A minibinder for a LytTR family regulator from Fluviicola

The surface covered by this 65-residue minibinder lay on a two-component transcriptional regulator of the LytTR family from Fluviicola. It joined two stretches of the target chain, with nonpolar side chains set among polar and charged ones.

Target sequence: MKILIVDDEKIARENCQMVLSLSGINELVVREADSVASALKEIADFDPDLLLLDIQLHDKSGFEILQTIAPRYIPTIFITAYNDFALKAFQVSALDYLLKPFDPSELIAALLKAHKRIQNDKILEQLDVFRQQFSPEEPKRIVLNTADVLHIAAIDDITYCLADGAYTHFFFVDRKEILVSKTLAHFEGIINSTHFIRTHQSYLVNMRHVTQFDKRNGGFLILPNGIEIPVSTRKKEEVLAHFKGSH

Starting binder sequence: MKSPEEIFDEMLEKAKELGSKQLERYVLGTIKFFYDNGLGYNYLLYYYLFFEYYYEKYKKEKERQ

Folding the sequences together gives this model.
């Protein structure tokens, strides 16, 4: 598990390092940053699984790091001297919020919880890859991991996906939409179906559910319940080829 | 050279005098952690340094009120 400690105070970073060494978590790789700028560089170079993030970084806010990397989400434990930011930490989906000085057991408990969540997410990704490799003739399923619920859905039941920054909306024929904190491009690779066409930068469409192609106004795909999906000029030929049927 | 018990007692007395619940919780939690894990005297010195740093910060904040 790769951890980035972001704190402008050397003594605070040393405390985190000491507690990490005593955590009993194996295979930790730890790097440090002392500013917003150095943290953003390390995020790009190191690609951490977890941030241990101070809110006050000299004259800047640690929230600036999260705002700058958006829509990318990195699991974050805030470690700060200030108790006034707990609501804002919740609003950015922080895993935990610890006041300095923290009891070593408090950080270890937060780390064990974060470690379990990150490992579970990796396991779920591996299961999806294996499922796609070994069962091409069976109905494919996708695992949609949300904050509170793990959804298992048949890929053929998806009508379309809509990009929303770091999030993807999944729409279905007969169930409520599901919002997942992963990009549309991520799911385009996982779905890997000849029936799904990226018709637009923001839309991935299951062509099995398309009822019409409306040629007016640049071209739209019509889905059940009259839902209209735009097709970019670049994608019109691919969409039309799908309807011609003799491939 | 002070014993671990003397250092922890000093830290706890200072936290109580300042009226800081966060420092009291830190001291009590680090005492338990230190003995439960059989930690050496070098960790005690680290705990003392962390305590003194935040004690001075909280003391300054209280003087501003």

One target stretch ran from Glu9 to Leu22 and was met mainly by the binder's third helix. The other ran from Leu99 to Ile108 and was met by both the second and third helices. All structures and binding outcomes here were computed, not measured. Each trial edited the binder, beginning from the best design so far.

The first trial made the edit Tyr46→Gln in the third helix, where the tyrosine rested against target Met18. The predicted takeaway was that binding deteriorated sharply, so the starting design was kept. The variant could not be placed reliably on the target, leaving no contacts to explain the loss.

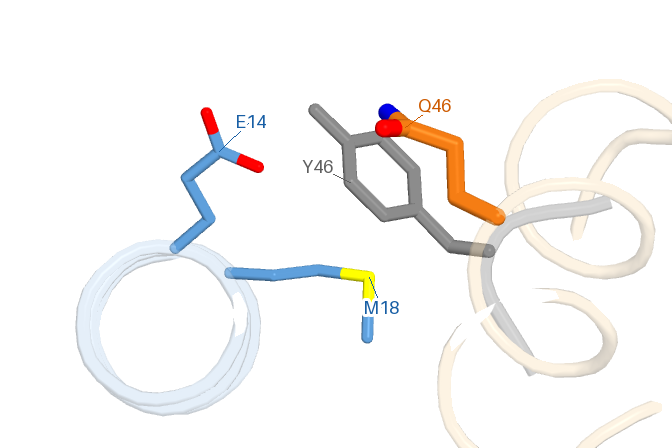
Tyr46→Gln laid onto the earlier pose, with the old side chain gray, the new one orange, and target Glu14 and Met18 blue. These views use one predicted model apiece and draw its polar contacts as dashes; the description keeps to bonds found in a majority of the models.

Phe33→Tyr + Lys57→Glu altered a second-helix ring touching target Leu22, Pro104 and Ile108, and a third-helix lysine paired with target Glu9. Modeling suggested that the binder lost affinity, and both edits were dropped. No dependable pose emerged. A hydroxyl among nonpolar groups, or an acid facing another acid, could have been responsible.

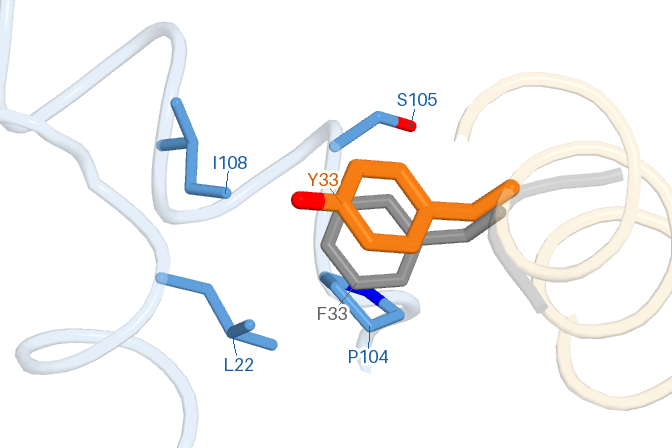
Phe33→Tyr beside target Leu22, Pro104, Ser105 and Ile108.

Phe50→Val + Tyr58→Phe changed two third-helix rings. The first touched target Ile11 and Asn15, while the second touched target Pro101 and hydrogen-bonded to the backbone of target Lys100. With these edits, the predicted association seemed to improve, and both were carried forward. The packing partners remained, the hydrogen bond disappeared, and binder Tyr26 reached target Asp103. A smaller side chain may have let the helix settle better, but neither edit could be credited alone.

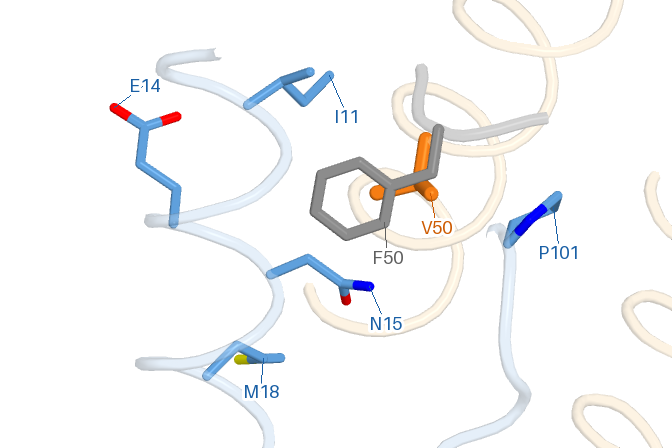
Phe50→Val among target Ile11, Glu14, Asn15, Met18 and Pro101.

Tyr43→Phe + Tyr54→Phe removed two third-helix hydroxyls, from rings lying respectively against target Met18 and Leu22 and target Lys100 and Pro101. Against the best design so far, predicted binding was weaker, and the tyrosines stayed. Both rings kept their partners and binder Tyr46 gained contact with target Glu14, so the contacts did not explain the decline.

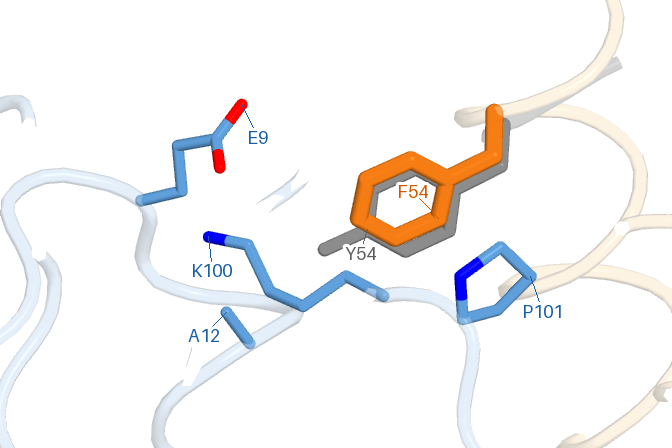
Tyr54→Phe near target Glu9, Ala12, Lys100 and Pro101.

Leu49→Val + Tyr54→Ala shortened a third-helix leucine that only grazed target Ile11 and removed the ring against target Lys100 and Pro101. Owing to these edits, the modeled complex weakened greatly, and neither was kept. Its geometry was uncertain. Loss of the large ring seemed the likelier cause, although the pairing left this unproven.

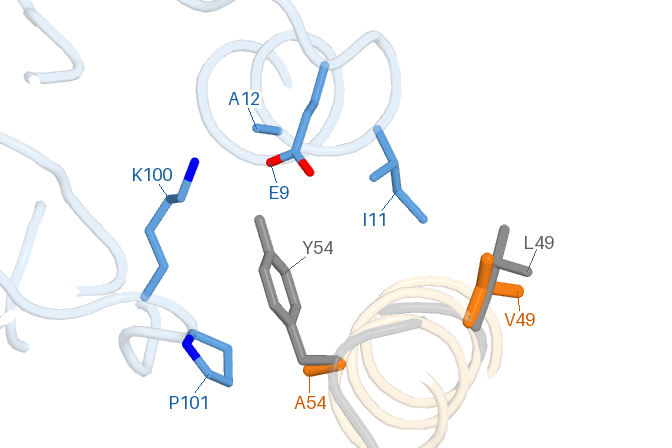
Tyr54→Ala + Leu49→Val laid onto the earlier pose, with target Glu9, Ile11, Lys100 and Pro101.

Gln22→Lys + Tyr46→Leu replaced a second-helix glutamine, which had initially hydrogen-bonded to the target backbone at Leu99 and Pro101, and the tyrosine on target Met18. The upshot was much poorer predicted binding, and the pair was discarded. No trustworthy pose was found. Lysine cannot both donate and accept hydrogen bonds as an amide does, which may have contributed.

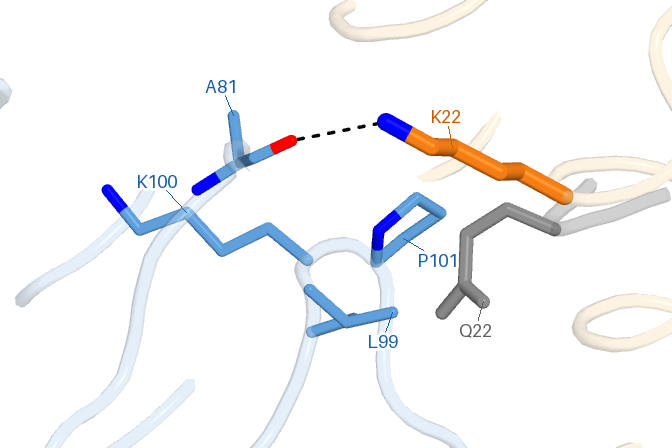
Gln22→Lys beside target Ala81, Leu99, Lys100 and Pro101.

Leu49→Lys put a positive charge where leucine had brushed target Ile11. Modeling suggested that the binder gained affinity, and the edit was adopted. The lysine lay against target Ile11 and formed a salt bridge with target Glu14, which binder Tyr46 now also touched. It probably suited this spot because its hydrocarbon stem and charged tip each found a partner.

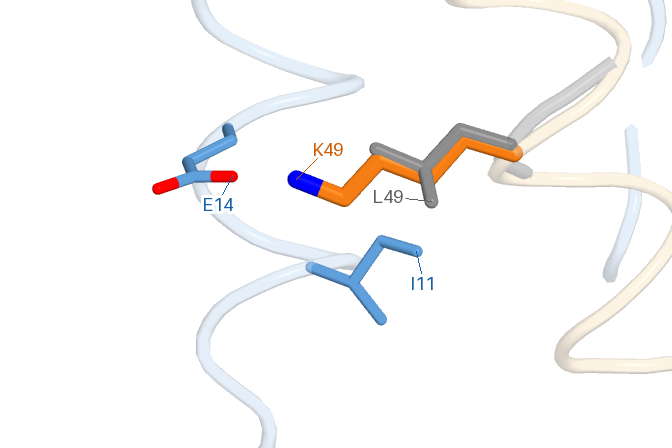
Leu49→Lys with target Ile11 and Glu14.

Leu23→Ile + Tyr26→Trp changed two second-helix residues on target Pro101, the tyrosine also covering target Phe102 and Asp103. With this pair, the computed association seemed to deteriorate severely, and it was set aside. The isoleucine made no lasting contact. The tryptophan kept target Pro101 and Phe102, hydrogen-bonding to the latter's backbone, but lost Asp103. Altered branching or extra bulk may have spoiled the fit along this target loop.

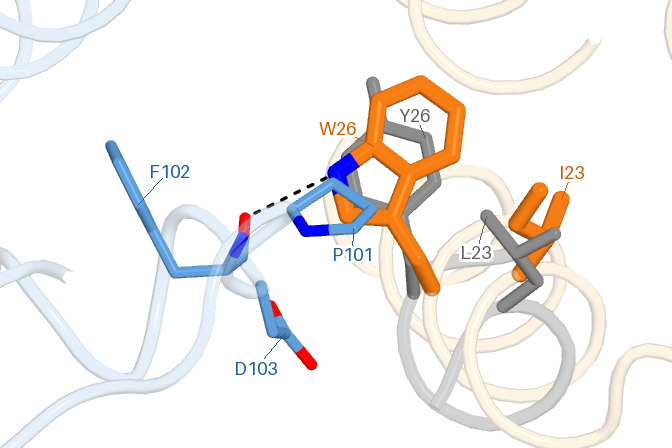
Tyr26→Trp + Leu23→Ile against target Pro101, Phe102 and Asp103.

Tyr46→Ala removed a ring that by now touched target Glu14, Asn15 and Met18 and hydrogen-bonded to the Asn15 backbone. Compared with the best design so far, predicted binding was about equivalent, and tyrosine was retained. Alanine touched only target Met18. Elsewhere, the binder's loop residue Leu39 gained target Leu22, while binder Tyr26 lost target Asp103. The ring at position 46 was apparently dispensable in this background.

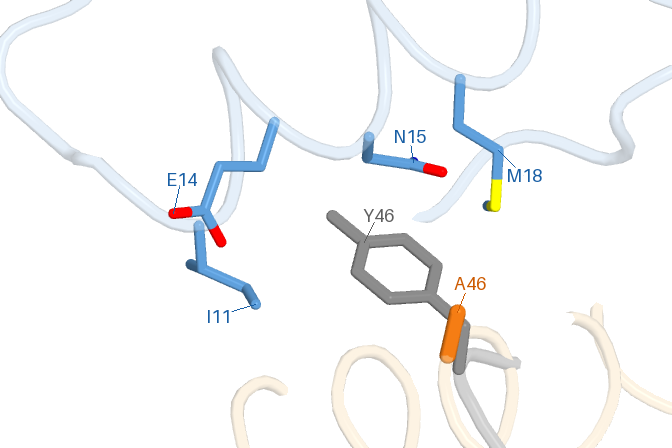
Tyr46→Ala facing target Ile11, Glu14, Asn15 and Met18.

Glu61→Ala trimmed a residue late in the third helix that scarcely reached target Tyr82. After this edit, the modeled complex stayed about as strong as before, and the edit was not taken up. Alanine had no consistent partner, suggesting that this peripheral contact mattered little.

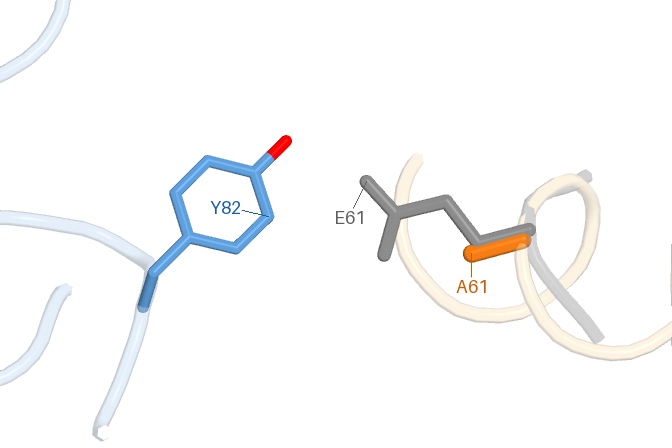
Glu61→Ala near target Tyr82.

Phe33→Leu replaced the ring spanning target Leu22, Pro104, Ser105 and Ile108. The prediction was that binding deteriorated, so phenylalanine stayed. Leucine reached only the first two of these residues, while binder Tyr26 lost target Phe102 and Asp103 and binder Tyr47 lost target Met18. The smaller side chain probably filled the patch less well and shifted neighboring contacts.

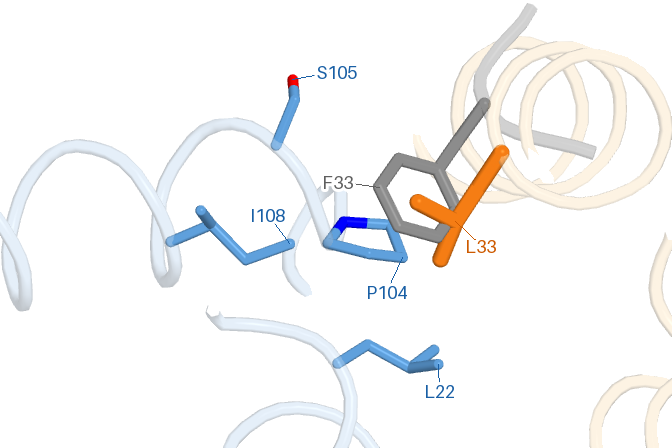
Phe33→Leu with target Leu22, Pro104, Ser105 and Ile108.

Tyr46→Leu + Glu61→Arg revisited the ring over target Glu14, Asn15 and Met18 and the glutamate near target Tyr82. Modeling suggested that the binder roughly retained its affinity, and the best design so far stood. Leucine touched target Met18, and arginine skimmed target Ala81 and Tyr82. This tolerance cast suspicion on Gln22→Lys in the earlier pairing, though the background had since changed.

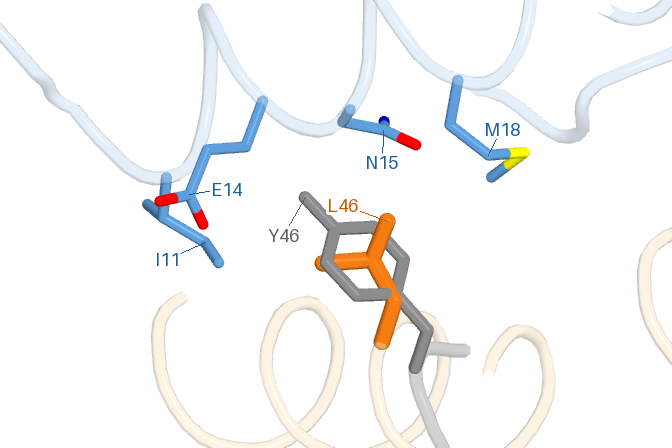
Tyr46→Leu beside target Ile11, Glu14, Asn15 and Met18.

Arg25→Asp + Lys49→Ile replaced a second-helix arginine paired with target Glu106 and the lysine on target Ile11 and Glu14. With these edits, the predicted association seemed to worsen, and both were rejected. Aspartate only grazed target Asp103, and isoleucine kept only target Ile11. The loss of two salt bridges was a plausible cause, though their shares could not be separated.

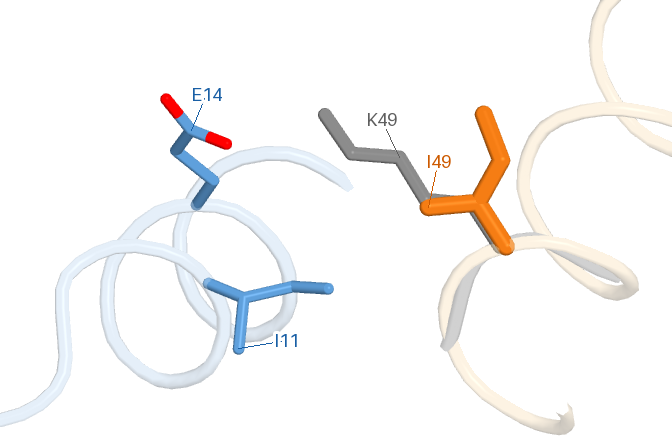
Lys49→Ile with target Ile11 and Glu14.

Tyr46→His + Tyr47→Phe changed adjacent third-helix rings, the first on target Glu14, Asn15 and Met18, the second on target Met18 and Pro104. Relative to the best design so far, predicted binding was stronger, and both edits were carried forward. Histidine kept all three partners and hydrogen-bonded to target Asn15, phenylalanine touched only target Pro104, and binder Leu39 gained target Leu22. A compact polar ring by the asparagine, or a less polar ring by the proline, may have helped.

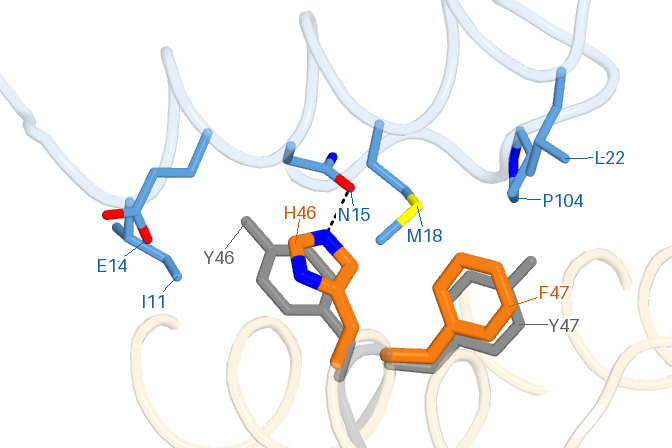
Tyr46→His + Tyr47→Phe among target Glu14, Asn15, Met18, Leu22 and Pro104.

Phe47→Gln + Lys57→Arg exchanged the ring on target Pro104 and the lysine paired with target Glu9. Owing to this pair, the modeled complex weakened, and neither edit was kept. Arginine preserved the salt bridge, whereas glutamine left the proline to hydrogen-bond with target Asn15. Binder Gln22, Tyr26 and Phe33 also lost some contact. The new bond probably failed to repay the lost packing.

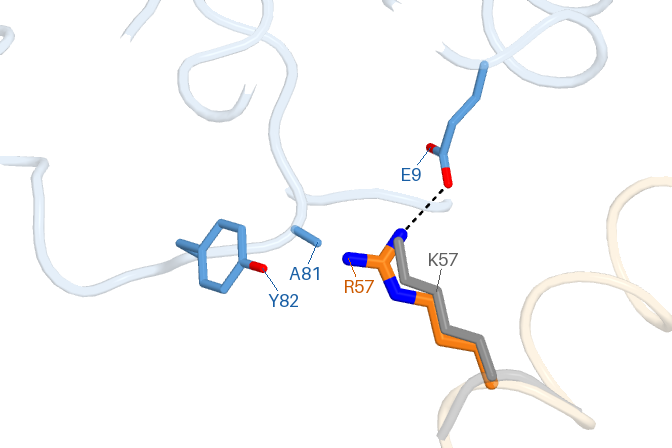
Lys57→Arg near target Glu9, Ala81 and Tyr82.

Tyr43→Ile placed a branched side chain where the ring met target Met18 and Leu22. The computed result was that binding held about steady, and tyrosine remained. Isoleucine kept both partners, suggesting that nonpolar bulk could serve here. Binder Gln22 meanwhile moved its backbone hydrogen bonding from target Lys100 to Leu99 and Pro101.

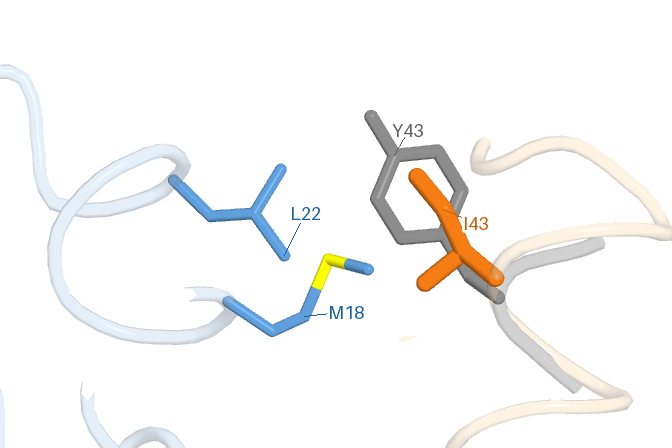
Tyr43→Ile against target Met18 and Leu22.

Phe33→Val + Phe47→Glu replaced two rings on target Pro104, the first also touching target Leu22, Ser105 and Ile108. Modeling suggested a large loss of affinity, and the pair was dropped. The binder had no reliable placement. Shrinking one nonpolar group and charging the other probably left this hydrophobic patch poorly covered.

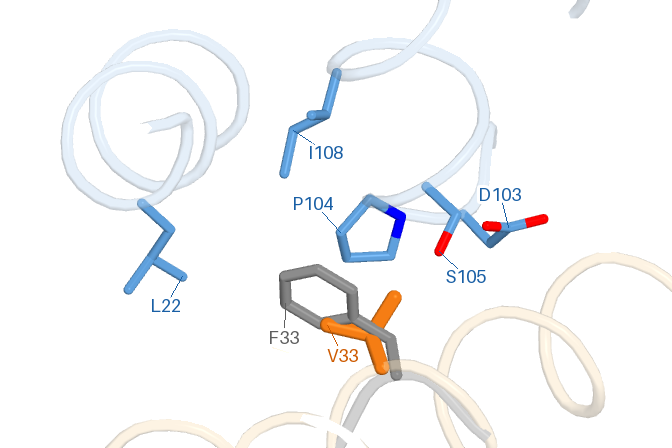
Phe33→Val laid onto the earlier pose, with target Leu22, Asp103, Pro104, Ser105 and Ile108.

The best design overall carried Tyr46→His + Tyr47→Phe + Leu49→Lys + Phe50→Val + Tyr58→Phe. It was predicted to bind far better than the start, with a confidently modeled interface.

Final binder sequence: MKSPEEIFDEMLEKAKELGSKQLERYVLGTIKFFYDNGLGYNYLLHFYKVFEYYYEKFKKEKERQ

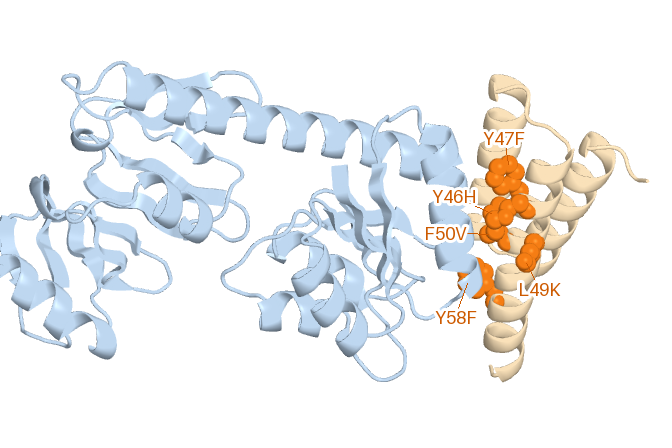
The final complex, with the target pale blue, the binder pale orange, and side chains differing from the start as orange spheres.

The predictions favored nonpolar cover for the target's two prolines. Binder Phe33 and Phe47 covered target Pro104, and leucine was a poorer substitute at position 33. Binder Leu23, Tyr26, Tyr54 and Phe58 gathered around target Pro101, while binder Gln22 supplied an amide to the adjacent backbone. Along the other stretch, the favored binder had Val50 against target Ile11 and Asn15, and tyrosine or isoleucine at position 43 against target Met18 and Leu22.

They also favored positive side chains facing the target's acids: binder Lys49 at Glu14, the only gain traced to a single edit, with Lys57 at Glu9 and Arg25 at Glu106. Binder position 61 was permissive. Position 46 accepted histidine, alanine or leucine in later backgrounds, although glutamine fared very poorly in the starting one. On the less certain evidence of paired edits, the changes to avoid in the binder were acids at 25 or 57, polar groups at 33 or 47, lysine at 22, isoleucine at 23 together with tryptophan at 26, and loss of the tyrosine at 54.